The target is antibiotic biosynthesis monooxygenase from Saccharopolyspora; the sequence shown may be only one domain of it.

Target sequence: MRGIDEVVPGIERPGLVRYRLRGSIVAPDQRPANLVAVRTVDTDGHDAARHLVTDVHDRIAGPPLPQGLVAAHFHISTDGTRVLLYEEWTDAESATTSTHHTEPLTPSNLYHLHRSLTRVS

Starting binder, a 65-residue minibinder and the first working design: QLFRFDFKGKRVTAIILPPYKKKGPPRYLLVLTIYNDDDDDDDDDEVYTLNFPESELPEVIRALQ

The predicted pose of the binder on its target:
């Protein structure tokens, strides 16, 4: 099935991956998130992906939760070949110092969660 | 930026996330969620991701409007 390409004919299709949400960790203190970290790993089918999600979920859930973590959302691609971890953090230092819980997922790419006007604040 | 529209009768949201202080060419992240029905159960929602270079940003924005 064609996804976004059928709606957006001008978009090239490199790296478009379809996922389903399969698990979440949400910190109880509901602090505002300012930064997103995305981590991925290739997996060998749905069973491997589910086991990886369970393992990493349990490592992150602790106790204690990593400092600065607001939420972590686990996704498995619809063909079972990739896991994507979408993490929301209070700040970049927290996100970068808390990487040991997420192996074997790749080191994160970081993004601003909200548009930041760094010159204006 | 957050975009909302309908696709095949389903609610769609899209967000474009700018890169944070990354060396080398900046790459943006598009996260698109297609909600599959009216209930609050997220299990059937589809999430698409796309990394793209800054040079493609105008085209991606135009495509979502």

Every structure and every verdict on binding below is computed; nothing has been measured in the lab.

## Design 1: Q1E, P19L, Y20L, E56M

Together these substitutions are predicted to impair binding, so the working design stays. Y20, in the loop after the binder's first strand, rests on target residues L35, A92, L110, Y111 and H112 and pairs through its backbone with L110. L20 keeps the pairing but touches only L110 and H112. L19 gains contact with N109 and Y111, while positions 1 and 56 do little before or after. Leucine's smaller, non-aromatic side chain probably fills less of the Y20 site, though the binder also shifts and no single substitution can be blamed.

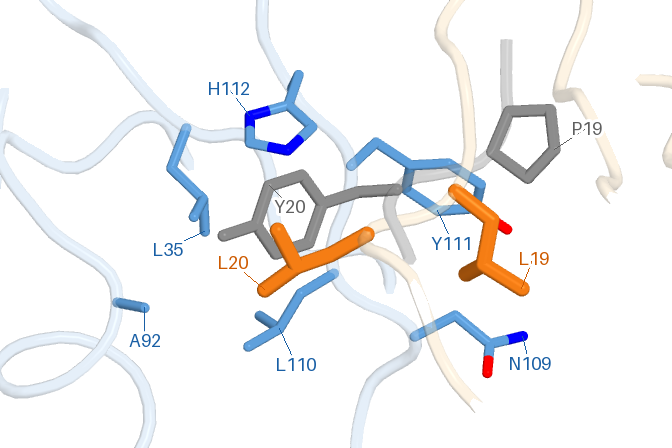
Binder substitutions P19L and Y20L, with old side chains in gray, new ones in orange and target residues L35, A92, N109, L110, Y111 and H112 in blue. Throughout, dashed lines are the polar contacts of just the one model drawn; the text counts only contacts that most of the models share.

## Design 2: F5V, Y20K, L32K, L50E

This set is predicted to impair binding severely and is dropped. The model no longer settles on a placement for the binder, so there are no new contacts to read. Before the change, Y20 covers its patch around L110, L50 in strand 3 rests on target L16, F5 grazes V7, and L32 touches nothing steadily. Three of the four substitutions put a charge where a nonpolar or aromatic side chain was, which may be costly, but the set does not show which one matters.

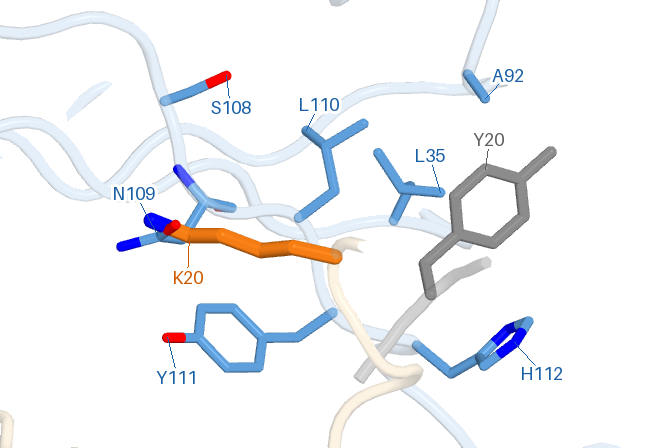
Binder substitution Y20K, laid onto the earlier design's pose, near target residues L35, A92, S108, N109, L110, Y111 and H112.

## Design 3: P19G, D43E, D44V, A63V

Binding is again predicted to be impaired severely, and the working design is unchanged. In it, P19 lightly touches L110, Y111 and H112, while D43 and D44, in the acidic loop before strand 3, lie near target arginines R20 and R22. A63, on the helix, has no steady contact. D44V removes a negative charge beside those arginines, a plausible loss. With no reliable placement for the variant, the cause stays open.

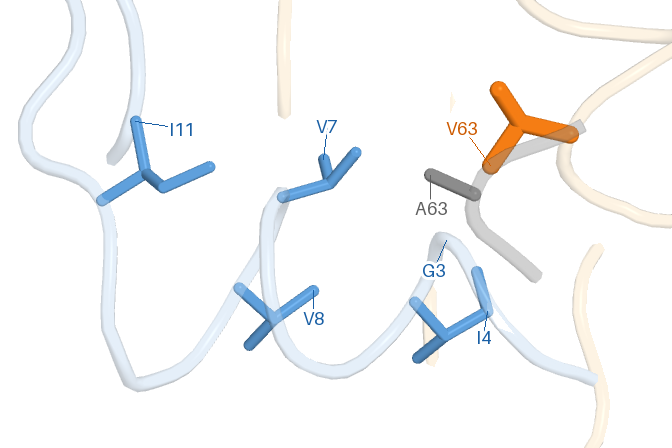
Binder substitution A63V on the helix, shown with target residues G3, I4, V7, V8 and I11.

## Design 4: L17T, Y20L, K22R, A63V

This combination, too, is predicted to impair binding severely, and none of it is kept. L17, in strand 1, sits among target residues V36, Y86, Y111 and L113. Threonine is smaller and more polar, so it probably suits that largely nonpolar setting less well. Y20L also trims the neighboring aromatic contact, K22 only grazes N109, and A63 touches nothing steadily. The variant has no dependable pose, so the shares of L17T and Y20L cannot be separated.

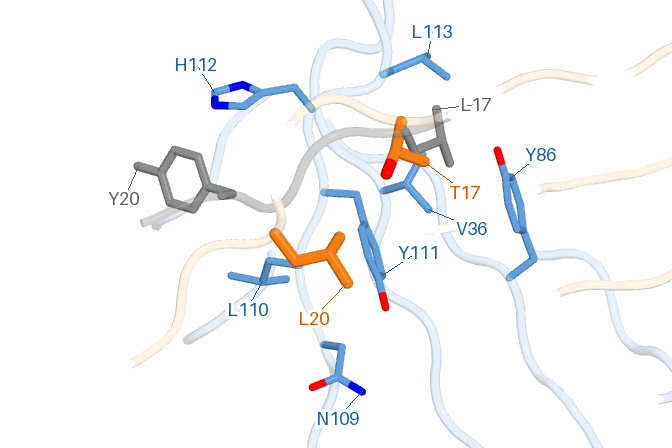
Binder substitutions L17T and Y20L, laid onto the earlier design's pose, near target residues V36, Y86, N109, L110, Y111, H112 and L113.

## Design 5: K10G, Y20I, R27Q, E46D

Here binding is predicted to stay about the same, so the working design is retained. I20 loses the backbone pairing with L110 and the contacts with L35, A92 and H112, but touches N109, L110 and Y111. In strand 3, D46 keeps E46's salt bridges to R18 and R20. Positions 10 and 27 matter little in either form. The binder shifts, bringing F3 onto L117 and I15 onto Y86 while P18 loses H112; these new contacts may offset the lost ones.

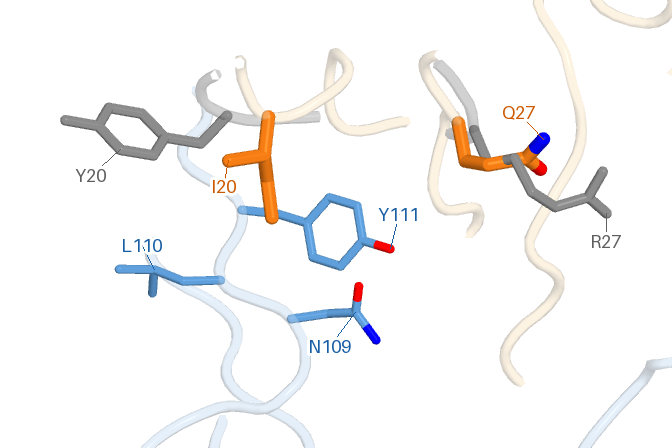
Binder substitutions Y20I and R27Q, with the old binder laid onto the new pose, near target residues N109, L110 and Y111.

## Design 6: P18R

This single substitution is predicted to improve binding, and R18 is carried forward. P18, in strand 1, packs against target H112 and pairs with it through the backbone. R18 gives up the packing but keeps the pairing, and neighboring I16 now pairs with H114 and packs on it. Proline has no backbone NH and is a poor fit for most strands, so replacing it may let this edge of the binder align better with the target.

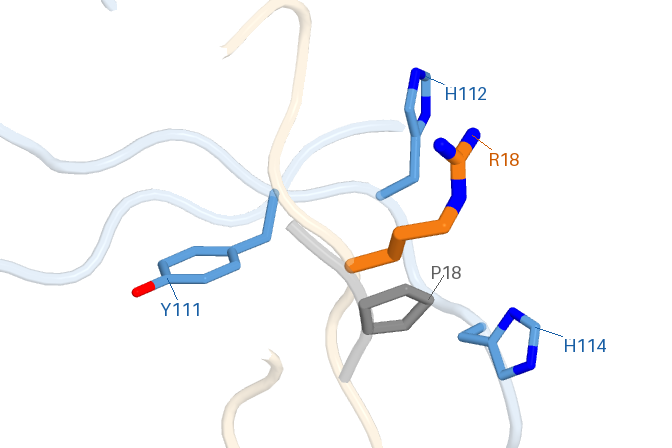
Binder substitution P18R in strand 1, near target residues Y111, H112 and H114.

## Design 7: R4M

Swapping R4 for methionine is predicted to leave binding about the same, and R4 stays. In its loop, R4 only brushes target residues D5, E6 and V7; M4 has no steady contact at all. Opposite charges make R4 look useful beside D5 and E6, but so light a contact probably contributes little. Elsewhere, binder R18 gains packing on H114 while K22 loses a hydrogen bond to N109.

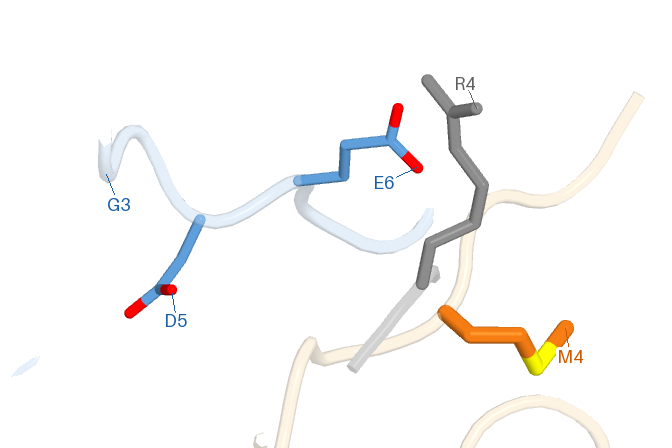
Binder substitution R4M in the first loop, near target residues G3, D5 and E6.

## Design 8: Y48F

The predicted effect on binding is negligible, and Y48 remains. In strand 3, Y48 lies against target L16 and R18. F48 keeps both contacts and adds V8. The two side chains differ only by a hydroxyl, so the aromatic ring probably does most of the work here. K22's hydrogen bond to N109 disappears again, without a visible penalty.

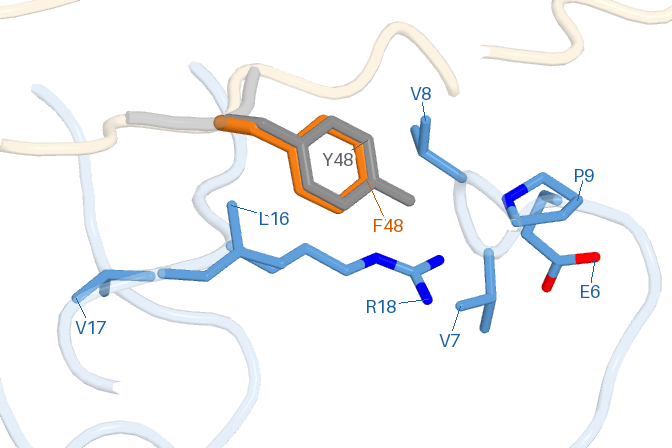
Binder substitution Y48F in strand 3, near target residues E6, V7, V8, P9, L16, V17 and R18.

## Design 9: F7P

Binding is predicted to be about the same with proline at position 7, so F7 stays. This loop residue packs against target R119, and P7 does so too. Binder I34 also picks up a contact with P9. The contact with R119 seems not to need an aromatic ring, perhaps because a compact nonpolar side chain can cover enough of the arginine.

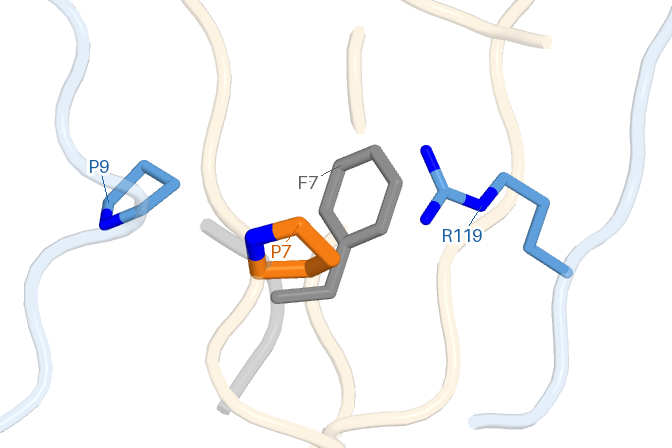
Binder substitution F7P, near target residues P9 and R119.

## Design 10: F5L, I16M, L17Q

These three substitutions are predicted to impair binding severely, and all are dropped. L5 loses F5's contact with V7. M16 keeps the backbone bonds to H114 and R115 but trades packing on H114 for L117. Q17 still touches V36 and Y111 and gains a hydrogen bond to Y86, yet loses L113. The contacts alone do not explain so large a drop; placing glutamine's polar amide among mostly nonpolar neighbors is one possible cost.

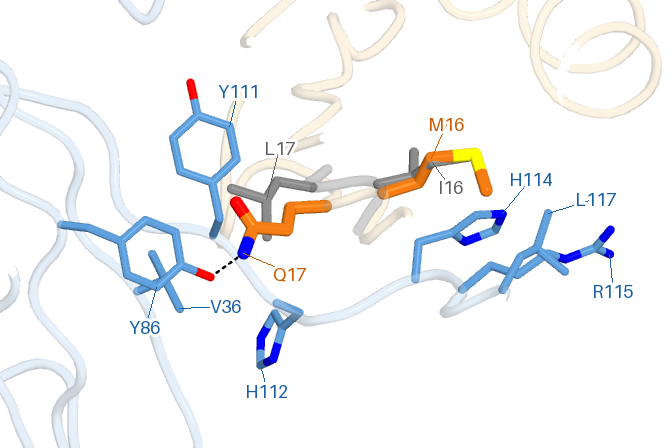
Binder substitutions I16M and L17Q in strand 1, near target residues V36, Y86, Y111, H112, H114, R115 and L117.

## Design 11: L17H, Y20R, L32T, D43E

Binding is predicted to be about the same, and the working design does not change. H17 keeps V36, Y111 and L113, adds Y86 and hydrogen-bonds to it. R20 gives up A92 and Y111 but retains the backbone pairing with L110 and gains a hydrogen bond to H112. E43 loses D43's salt bridge and backbone bond to R22, though it still packs there. L32 has no steady contact in either form. The new polar contacts may balance the losses.

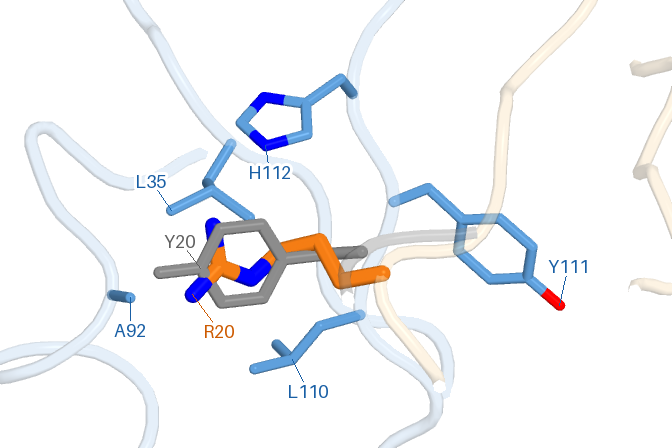
Binder substitution Y20R, near target residues L35, A92, L110, Y111 and H112.

## Design 12: L2I

This substitution is predicted to make no real difference to binding, and L2 is kept. Near the binder's start, L2 lightly touches target G3 and I4; I2 lightly touches R2 and G3 instead. Leucine and isoleucine are similar in size and both nonpolar, so a small effect at such a loose contact is unsurprising.

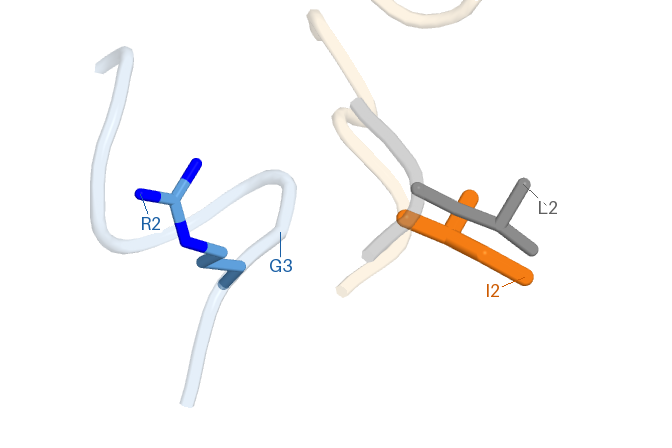
Binder substitution L2I near the start of the chain, beside target residues R2 and G3.

## Design 13: F3Y, V12S, Y20K

This set is predicted to improve binding, and Y3, S12 and K20 all join R18 in the working design. Y3 leaves I4 and only grazes V7, but binder F5 and L32 now reach I4. S12, in strand 1, preserves the backbone pairing with R119. K20 loses A92 and Y111 while holding L35, L110, H112 and the backbone pairing with L110. E46 also regains a salt bridge to R18. The added contacts on I4 may help, but the gain belongs to the set.

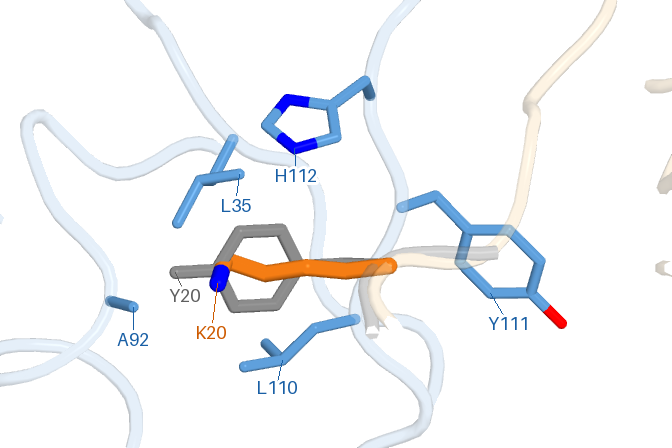
Binder substitution Y20K, near target residues L35, A92, L110, Y111 and H112.

## Design 14: Y48F

Tested again in the new working design, Y48F is still predicted to leave binding about the same, so Y48 stays for now. F48 loses contact with I4 but keeps L16 and R18. Binder V31 gains Y86, and D44's backbone gains a hydrogen bond to R20. As before, the hydroxyl seems to add little.

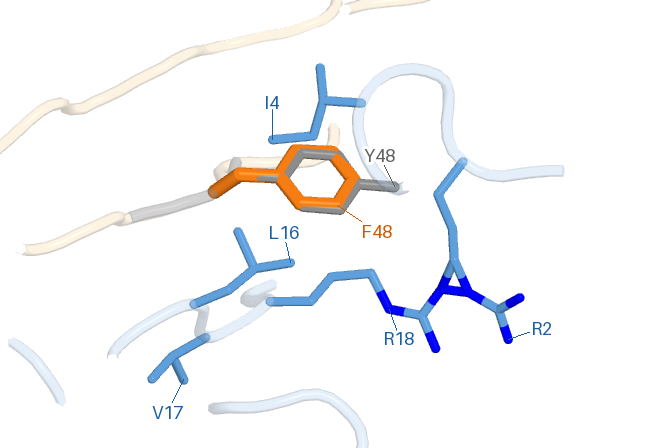
Binder substitution Y48F, near target residues R2, I4, L16, V17 and R18.

## Design 15: L17K, L32I, E46Y

Binding is predicted to be impaired severely, and the set is rejected. K17 loses V36 and L113, keeping Y111 and adding H112. I32 loses L32's contact with I4. Y46 replaces E46's salt bridge to R18 with packing on R18, R20 and T78 and a hydrogen bond to R20. A likely cost is charge mismatch: a positive charge enters a mostly nonpolar site while a negative one leaves the arginines. The two effects cannot be told apart.

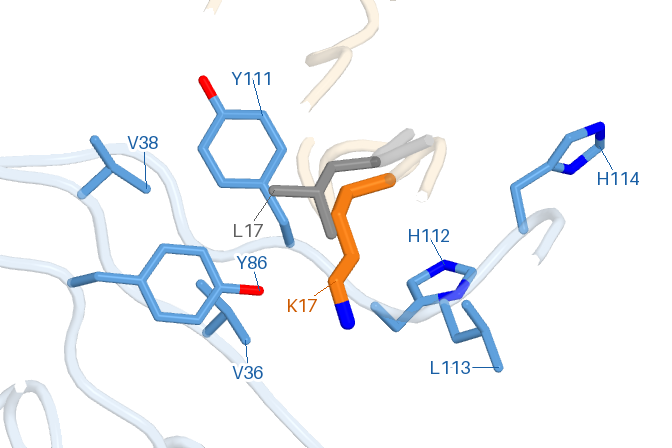
Binder substitution L17K, near target residues V36, V38, Y86, Y111, H112, L113 and H114.

## Design 16: F7L, I15R, K20Y, Y48F

Together these substitutions are predicted to improve binding, and all four are carried forward. L7 keeps the contact with R119. R15, in strand 1, packs on L113, where I15 had only light contacts. Y20 returns, recovering A92 and Y111 alongside L35, L110 and H112. F48 retains L16 and R18. Since Y48F alone changed little in this same working design, the gain probably rests mainly on the other three; the broad aromatic contact of Y20 is one candidate.

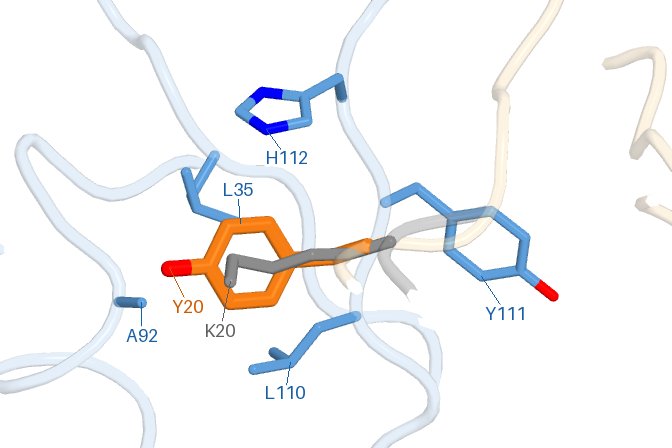
Binder substitution K20Y, near target residues L35, A92, L110, Y111 and H112.

## Design 17: K10L, D40G, D44N, F48Y

Binding is predicted to be about the same, so the working design stands. L10 pairs through its backbone with S121, which K10 only grazed. Position 40 touches nothing steadily. N44 keeps the backbone bond to R20 but exchanges D44's salt bridge with R22 for a hydrogen bond. Y48 makes the same contacts as F48. Asparagine's polarity may partly stand in for the lost charge.

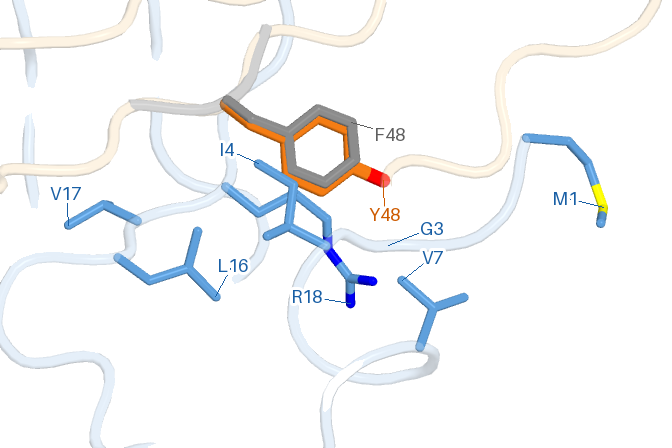
Binder substitution F48Y, near target residues M1, G3, I4, V7, L16, V17 and R18.

## The best design

The best design overall is the one that emerged from design 16. It carries F3Y, F7L, V12S, I15R, P18R and Y48F, with Y20 restored, and is predicted to improve binding greatly over the start.

Final binder: QLYRFDLKGKRSTARILRPYKKKGPPRYLLVLTIYNDDDDDDDDDEVFTLNFPESELPEVIRALQ

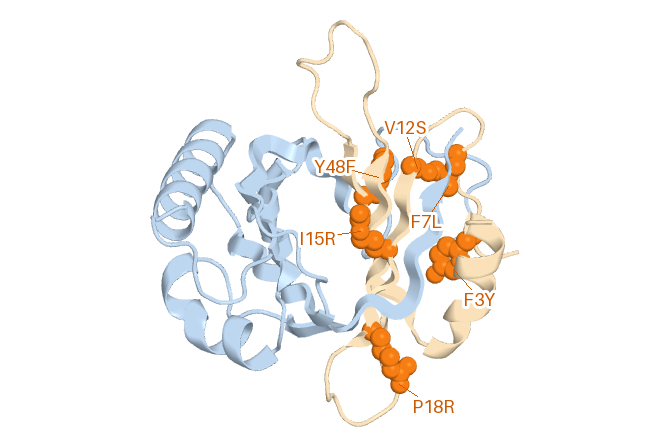
The whole final complex, with the target in pale blue, the binder in pale orange and the side chains that differ from the start as orange spheres.

## What this target wants from a binder

The predictions favor a binder that pairs strand to strand with the target and matches side chains to two different surfaces.

Strand 1 and the loop after it meet a mostly nonpolar and aromatic surface. Position 17 favors leucine, beside V36, Y111 and L113. The sets carrying threonine, glutamine or lysine there all fell sharply, while one with histidine held level; none isolates the position. At position 20, tyrosine covers the most of L35, A92, L110, Y111 and H112. Other side chains gave mixed results in combination, so it is a preference, not a requirement. Position 18 gives the clearest lesson: arginine is predicted to be better than proline, on its own.

Strand 3 and the loop before it meet target arginines R18, R20 and R22. Acidic side chains suit positions 44 and 46. Aspartate served at 46 and asparagine at 44 without a clear loss, whereas the sets with D44V or E46Y fell sharply. Position 48 wants an aromatic ring; tyrosine and phenylalanine look interchangeable.

It seems wise to avoid placing charge at 17 or removing it near the arginines, and to avoid changing several contact positions at once, which hides the cause. Positions 2, 4 and 7 tolerated single changes, so they are poor places to look for large gains.